Scientist: Let's start with the surface the binder covers. The target is a nuclear transport factor 2 family protein from bacteria, and the binder is a nanobody. These are the two chains, and I number each one straight along from its first residue.
Target sequence: MNHFIQLLEEELLSADVRQSREKMDQFLSADFFEFGSSGKTYDKKSVLENLRQLELKNSQIADFTIVVEEESLVICSYRLLLNSFPHSFRSSVWCNNNDEWQMRFHQASKID
Starting binder sequence: QVQLVESGGGSVQAGGSLRLSCAASGVTFDLIYVGWFRQAPGKQREFVAAILIRDNKPYYADSVKGRFTITRDNAKNTMYLQMDSLKPEDTAVYYCNARQLTDTGYSNNYWGQGTQVTVSS

This is the structural model for those sequences.
């Protein structure tokens, strides 16, 4: 399995990245969009304007899995834990353009 | 800008060891990871190992786990890859890599020039 994508997911969860518009911008492709755990959809612009308000305290990735691995495309899934408690299932699509992996799509499904 | 300079490559027989070094210079405050990729002739560049700067946690490709060890010397801005139990399949050009994310909106993905590792049977 390609642990490099897990490293990038770990960085996206960090407060340093999530609280910086400029750093988040660098991780997301121009056409990025996501389905949030609340059922709302967000595009790159709305994420950069609002998402840093959603603090992820003591986040941990569990059960990280590469679902599809191609030359310039990776689909991965994992469980997000917050404060050691299950929070959501996550899936992401990453695309590589000119040796730059950026997130193209993200979906969160809350764990009851 | 960040400059990465690799050293320590060479030729070794299967079962042998090599230690690669990657010295980083320039503006290194905003690095998020440093690591190693490799590319064999006719193949895609593949991940080998990396250290996440925030917590110094290492990550390894499955093909090298247990045989390679990545470490970092913060005082010297130098990263090391200890490669043990080398196999012919490890023959490749090894590239040092670092990704920098800044609050100025630049995303910089730096690569060294590469160092050849050759493992003969």
């Amino acid at each position: 399995m390609n642990h490099f994508i897990q490293l990038l997911e770990e960085e996206l969860l960090s407060a340093d990245v999530r609280q910086s518009r400029e750093k988040m911008d660098q991780f997301l492709s121009a056409d990025f969009f996501e389905f949030g755990s609340s059922g709302k959809t967000y595009d790159k612009k709305s994420v950069l304007e609002n998402l840093r308000q959603l603090e992820l305290k003591n986040s941990q990735i569990a059960d990280f899995t590469i679902v599809v691995e191609e030359e310039s495309l990776v689909i991965c899934s994992y469980r997000l834990l917050l404060n050691s408690f299950p929070h959501s299932f996550r899936s992401s699509v990453w695309c590589n353009n000119n040796d730059e992996w950026q997130m193209r799509f993200h979906q969160a499904s809350k764990i009851d | 800008q960040v400059q990465l300079v690799e050293s320590g490559g060479g030729s070794v027989q299967a079962g042998g060891s090599l230690r690669l070094s990657c010295a980083a210079s320039g503006v290194t405050f905003d690095l998020i990871y440093v690591g190693w990729f490799r590319q064999a002739p006719g193949k895609q560049r593949e991940f080998v190992a990396a250290i996440l700067i925030r917590d110094n946690k290492p990550y390894y490709a499955d093909s090298v786990k247990g045989r390679f060890t990545i470490t970092r010397d913060n005082a010297k801005n130098t990263m090391y890859l200890q490669m043990d139990s080398l196999k012919p399949e490890d023959t490749a050009v090894y590239y040092c890599n670092a990704r920098q994310l800044t609050d100025t909106g630049y995303s910089n993905n730096y690569w060294g020039q590469g160092t050849q590792v050759t493992v003969s049977s």
What does the nanobody sit on?

Colleague: Mostly on helices near the target's start. F4 and L7 form a greasy patch, with the acids E10 and E11 beside it. Next to that lie E22, K23, Q26 and F27, and a strand brings in E100 and W101, with D99 in the loop just before. On the binder, Y33 in CDR1, the first binding loop, packs on F4 and L7, helped by F37 and F47 from the framework. In CDR2, R54 forms a salt bridge with target E11. In CDR3, R99 pairs with target E100, while the backbones of T102 and S107 hydrogen-bond to target Q26. All of this, contacts and outcomes alike, comes from computer modelling and not from the bench.

Scientist: The first mutant carries three substitutions: Y33->N in CDR1, plus T102->D and G105->S in CDR3. Do they favour or disfavour binding?

Colleague: Together they are predicted to disfavour it, so the starting design stays the best design so far. Y33 packs on target F4 and L7, T102 makes its backbone hydrogen bond to Q26, and G105 only grazes E22 and Q26. The model gives no trustworthy placement for the mutant, so its new contacts can't be read. One likely factor is that asparagine lacks the aromatic ring that covers the greasy patch, but the three changes can't be separated.

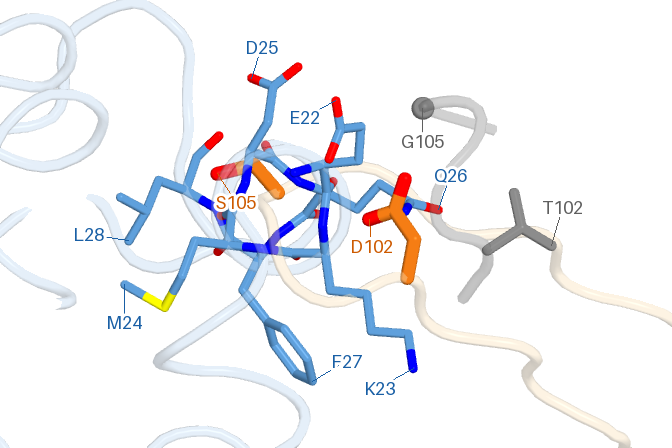
Binder substitutions T102->D and G105->S near target E22, Q26 and F27, with the old side chains in gray, the new ones in orange and the target's residues in blue. Dashes in these pictures mark polar contacts in a single prediction; only those that persist from model to model count as bonds in the text.

Scientist: Could R54->K in CDR2, with T104->D and N108->Y in CDR3, give the binder a tighter hold?

Colleague: No, the predicted hold is looser, and none of the three is kept. R54 pairs with target E11 and packs on S14, T104 brushes E22, and N108 has no lasting contact. The mutant's own pose is too uncertain to interpret. Lysine keeps the positive charge at 54, so it isn't the obvious culprit. An acid at 104 may be repelled by E22, though that is only an inference.

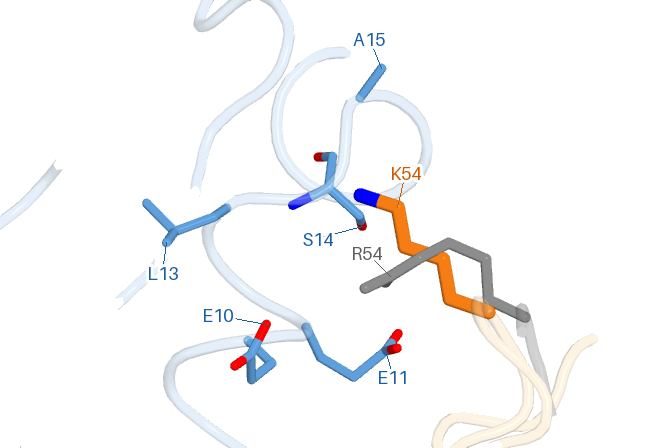
Binder substitution R54->K beside target E10, E11 and S14, with the variant laid onto the earlier design's pose.

Scientist: Now a single substitution in CDR3, D103->T. Is predicted binding worse or better?

Colleague: Better, so T103 is carried forward in the new best design so far. D103 hydrogen-bonds to target S20 but also sits close to E22, acid facing acid. T103 gives up that hydrogen bond and only lightly touches E22 and Q26. Relief from the repulsion probably outweighs the lost bond. The surroundings shift too: D62 now packs on target M1, while R99 swaps its salt bridge with E100 for a hydrogen bond to the backbone of D99.

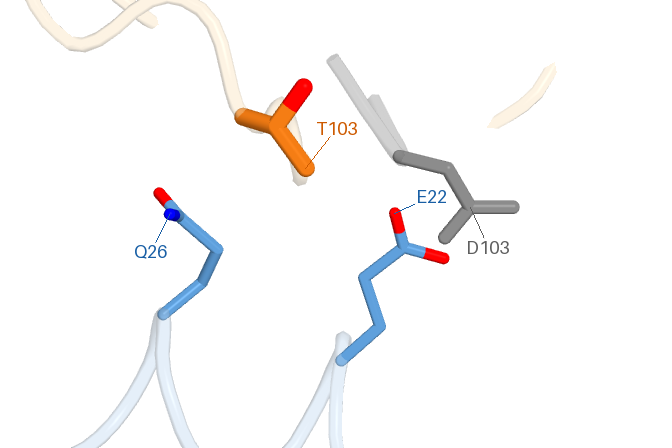
Binder substitution D103->T beside target E22 and Q26, with the old binder laid onto the new pose.

Scientist: My supervisor wants this one checked: is the version with R54->I in CDR2, and G105->D and S107->Q in CDR3, a better binder than the best design so far?

Colleague: No, it is predicted to be a far poorer one, and the best design so far stands. R54 holds target E11 through a salt bridge, hydrogen-bonds to the backbone of E10 and packs on S14. S107 merely grazes E100, and G105 has no steady contact. No reliable pose emerges for the mutant. Isoleucine has no charge to offer E11, which plausibly hurts, but the other two changes may share the blame.

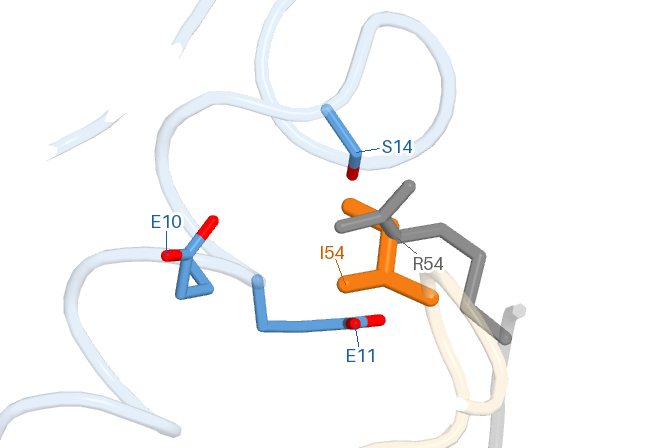
Binder substitution R54->I beside target E10, E11 and S14, with the variant laid onto the earlier design's pose.

Scientist: Does G105->L, on its own in CDR3, favour or disfavour binding?

Colleague: It disfavours binding, according to the prediction, so G105 stays. The contacts don't say why: neither the glycine nor the leucine settles against any target residue. What we do learn is that this spot doesn't reward a larger greasy side chain.

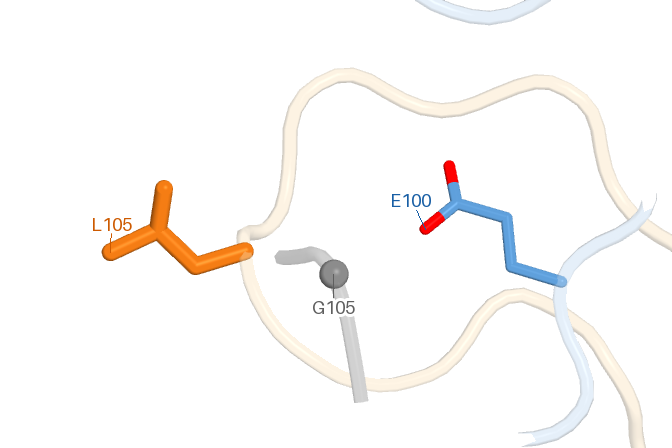
Binder substitution G105->L, with target E100 drawn.

Scientist: And N108->Y, also alone and also in CDR3? Could the extra aromatic ring tighten the hold?

Colleague: No, the hold is predicted to be much looser, and N108 is kept. The asparagine only skims target E100, so little direct contact is at stake. The tyrosine mutant has no dependable pose. My guess is that the much bulkier side chain doesn't fit at this point in the loop. Tyrosine at 108 was also part of the earlier losing mutant with K54 and D104.

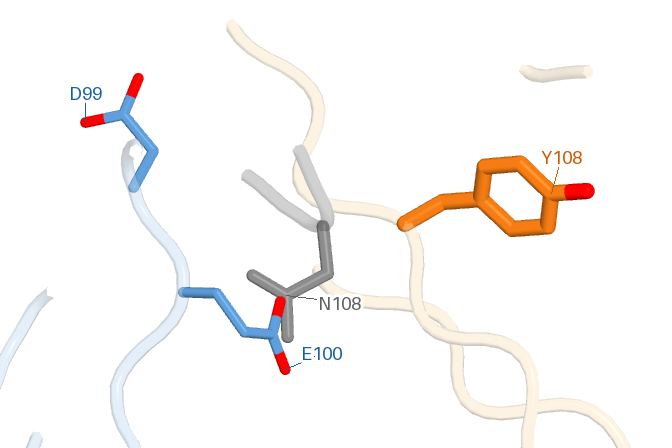
Binder substitution N108->Y near target D99 and E100.

Scientist: The next mutant combines L52->D and R54->K in CDR2 with N109->V in CDR3. Is binding worse or better?

Colleague: Far better, by the prediction, and all three substitutions are carried forward. L52 packs on target L7 and E10. D52 still packs on L7, but now sits near E11 with the same charge, which looks unfavourable in itself. K54 keeps a salt bridge with E11 and adds one with D16. V109 packs on both D99 and E100, where N109 reached only D99. Elsewhere, K57 gains a salt bridge with E10, and R99 pairs with E100 again. The extra pairing of lysines with target acids may account for much of the gain, but no single substitution can be credited.

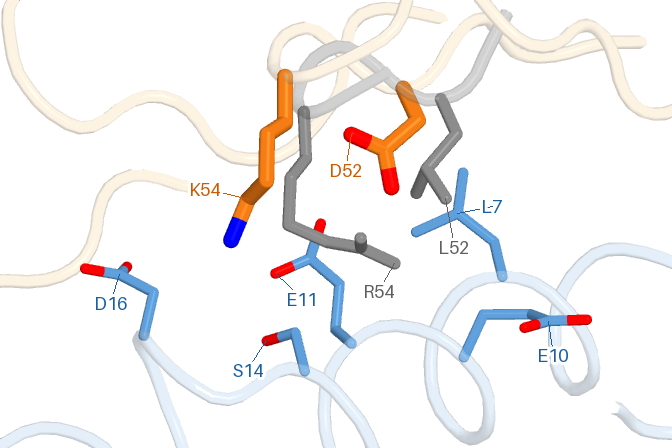
Binder substitutions L52->D and R54->K near target L7, E10, E11 and D16.

Scientist: Another check for my supervisor: Y33->S in CDR1, D52->P in CDR2 and Q100->H in CDR3. Is this the better binder?

Colleague: No, it is predicted to be much poorer, and the best design so far is unchanged. Y33 packs on target F4 and L7, D52 packs on L7, and Q100 only brushes Q26. The mutant's contacts can't be read with any confidence. Serine is small and has no ring to cover the greasy patch, which is a reasonable suspect, though proline at 52 could matter as well.

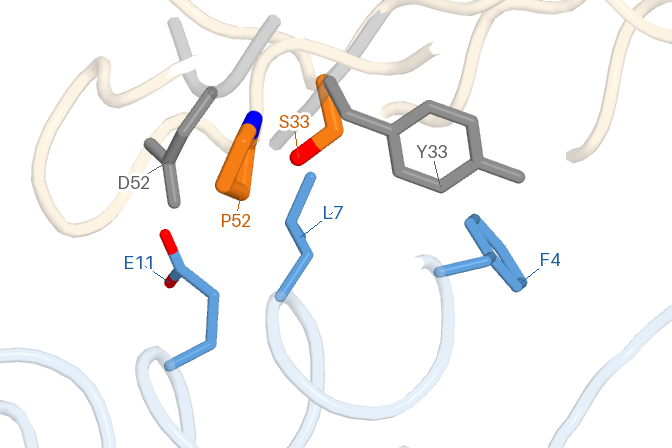
Binder substitutions Y33->S and D52->P near target F4, L7 and E11, with the variant laid onto the earlier design's pose.

Scientist: Then D52->T by itself, in CDR2. Does removing the acid favour binding?

Colleague: It does neither: predicted binding is about the same, and D52 remains. Threonine still packs on target L7 and no longer sets a like charge near E11. K54 also gains a hydrogen bond to S14, and Y59 one to E10. Those changes look helpful, yet they bring no predicted gain, and the contacts don't explain why. It seems the acid at 52 is tolerated rather than needed.

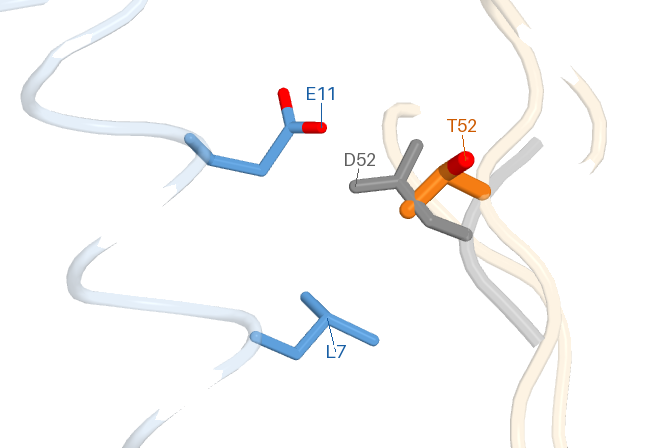
Binder substitution D52->T beside target L7 and E11.

Scientist: Could K54->R and Y59->R in CDR2, together with G105->I in CDR3, give a tighter hold?

Colleague: No, a far looser one is expected, and none of them is adopted. K54 forms salt bridges with target E11 and D16, Y59 packs on Q6, L7 and E10, and G105 lightly touches D25 and Q26. The mutant has no pose worth reading. Arginine at 54 keeps the charge, so I'd look first at 59, where a flexible charged chain probably covers L7 less well than an aromatic ring. Isoleucine at 105 remains a suspect too.

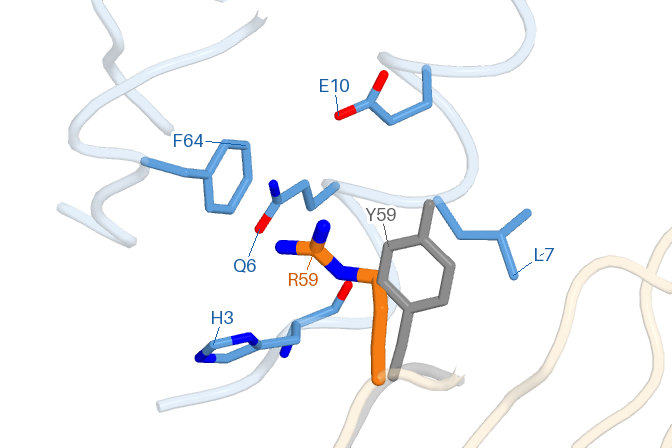
Binder substitution Y59->R near target Q6, L7 and E10, with the variant laid onto the earlier design's pose.

Scientist: Is binding worse or better with Y33->M in CDR1, and T102->Q and S107->I in CDR3?

Colleague: Much worse, in the prediction, so the best design so far holds its place. Y33 packs on target F4 and L7. The backbone of T102 hydrogen-bonds to Q26, and S107 bonds to Q26 and E100 and packs on E100. Where these go in the mutant is unclear. Methionine is greasy but not aromatic, so the patch may want the ring itself, although this mutant doesn't isolate that.

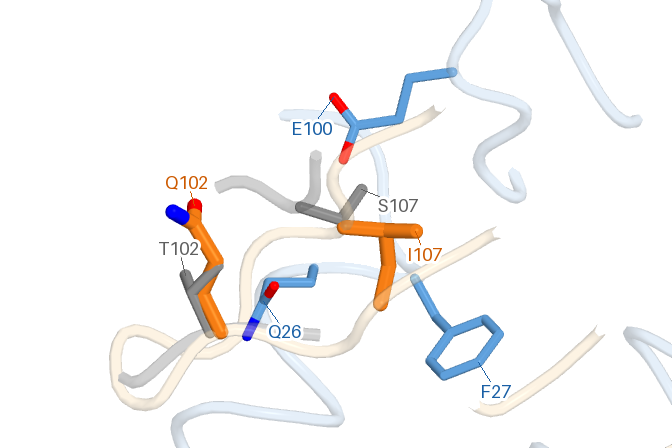
Binder substitutions T102->Q and S107->I near target Q26, F27 and E100, with the variant laid onto the earlier design's pose.

Scientist: My supervisor is asking about Y59->K in CDR2 with R99->W and S107->G in CDR3. Is it a better binder than the best design so far?

Colleague: No, it is modelled as a far poorer binder, and all three original residues stay. Y59 packs on target Q6, L7 and E10. R99 has a salt bridge with E100 and hydrogen bonds to the backbones of Q26 and W101, and S107 touches Q26 and E100. The mutant's pose is not reliable. Tryptophan can't supply the positive charge that faces E100, a likely part of the loss, and Y59 again gives way to a charged chain.

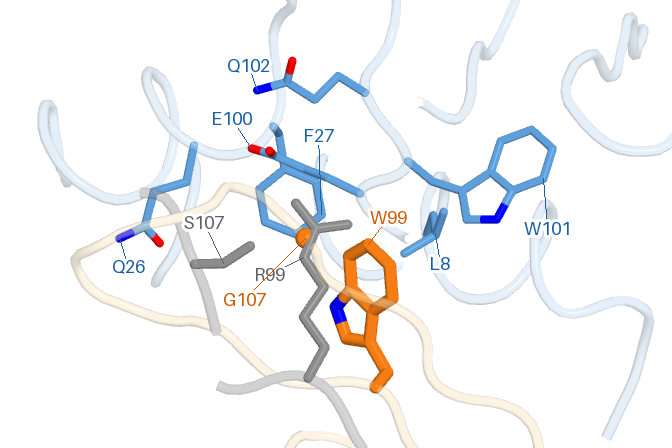
Binder substitutions R99->W and S107->G near target Q26, F27, E100 and W101.

Scientist: What about N56->D alone, in CDR2? Does it favour or disfavour binding?

Colleague: Neither; the prediction is essentially level, and N56 is retained. That fits the contacts, since neither asparagine nor aspartate has a steady partner on the target. Position 56 appears to be a bystander.

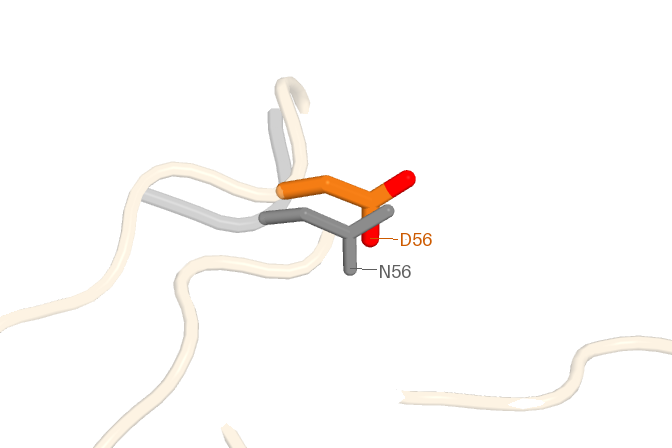
Binder substitution N56->D, with no target residue close enough to be drawn.

Scientist: Could I32->L in CDR1, with R99->K and Y106->D in CDR3, tighten the hold?

Colleague: No, the predicted hold is far looser, and nothing changes in the best design so far. I32 packs on target F27, R99 pairs with E100, and Y106 grazes Q26 and E100. Again the mutant can't be placed with confidence. Lysine keeps the charge at 99, so charge loss there is not the answer. An acid at 106, close to E100, probably adds repulsion, but the substitutions came as a set.

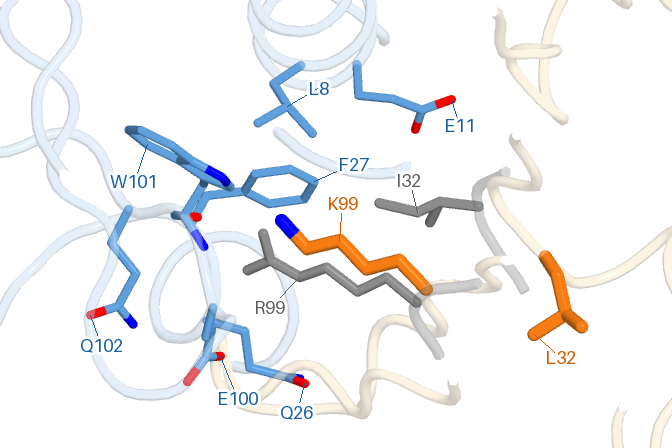
Binder substitutions I32->L and R99->K near target E11, Q26, F27 and E100, with the variant laid onto the earlier design's pose.

Scientist: Here is F29->S in CDR1, with Y106->R and S107->G in CDR3. Worse or better?

Colleague: Better, by the prediction, and all three are carried forward. R106 forms a salt bridge with target E100, where Y106 only grazed it. G107 keeps the backbone hydrogen bond to Q26 but loses S107's contacts with E100. Position 29 touches nothing steadily before or after. The new opposite-charge pair is the likeliest source of the gain, though it isn't tested alone. Glycine at 107 also appeared in a losing mutant, so its effect depends on its company or is small.

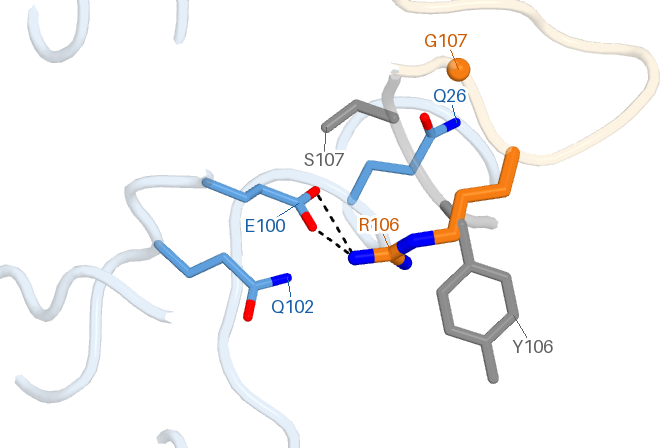
Binder substitutions Y106->R and S107->G near target Q26, E100 and Q102.

Scientist: One more for my supervisor: Y33->D in CDR1, with R99->Q and R106->N in CDR3. Is that version the better binder?

Colleague: No, the prediction makes it a far poorer binder, and the best design so far stays. Y33 packs on target F4 and L7, while R99 and R106 both form salt bridges with E100. The mutant's pose can't be trusted. Glutamine and asparagine are uncharged, so both partners of E100 vanish, a plausible reason alongside the lost aromatic ring.

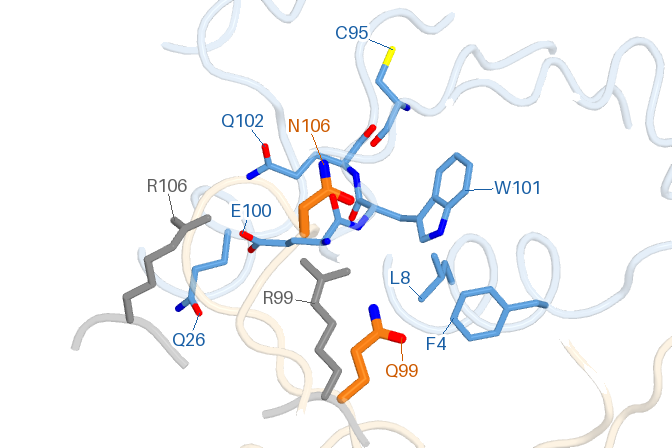
Binder substitutions R99->Q and R106->N near target Q26, E100 and W101, with the variant laid onto the earlier design's pose.

Scientist: So where does that leave the binder?

Colleague: With the design that carries S29, D52, K54, T103, R106, G107 and V109. It is predicted to bind far better than the starting one, and its modelled interface is confident.
Final binder sequence: QVQLVESGGGSVQAGGSLRLSCAASGVTSDLIYVGWFRQAPGKQREFVAAIDIKDNKPYYADSVKGRFTITRDNAKNTMYLQMDSLKPEDTAVYYCNARQLTTTGRGNVYWGQGTQVTVSS

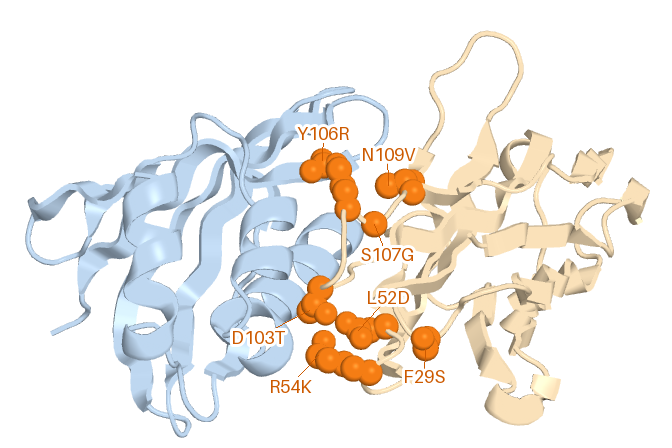
The whole final complex, with the target in pale blue, the binder in pale orange and the side chains that differ from the start as orange spheres.

Scientist: What, then, does this target want from a binder?

Colleague: The predictions favour aromatic rings over the greasy patch: Y33 on target F4 and L7, and Y59 on L7 and its neighbours. Every mutant that replaced either one lost, though always alongside other changes. They also favour positive charge facing the target's acids: lysine or arginine at 54 for E11, K57 for E10, and R99 and R106 for E100. At 99 even lysine was in a losing set, so arginine is the safer choice.

In CDR3, the backbones at 102 and 107 serve Q26. Threonine at 102 is best left alone, and glycine at 107 is acceptable in the final setting. T103 is the clearest single lesson, because removing the acid near E22 helped on its own. Acids at 102, 104, 105 and 106 appeared only in losing mutants, which points the same way without proving it. Bulk is a risk too: leucine at 105 and tyrosine at 108 each hurt alone. Positions 52 and 56 look more forgiving, since D52->T and N56->D made little difference. Whether any of these designs truly binds is still unknown.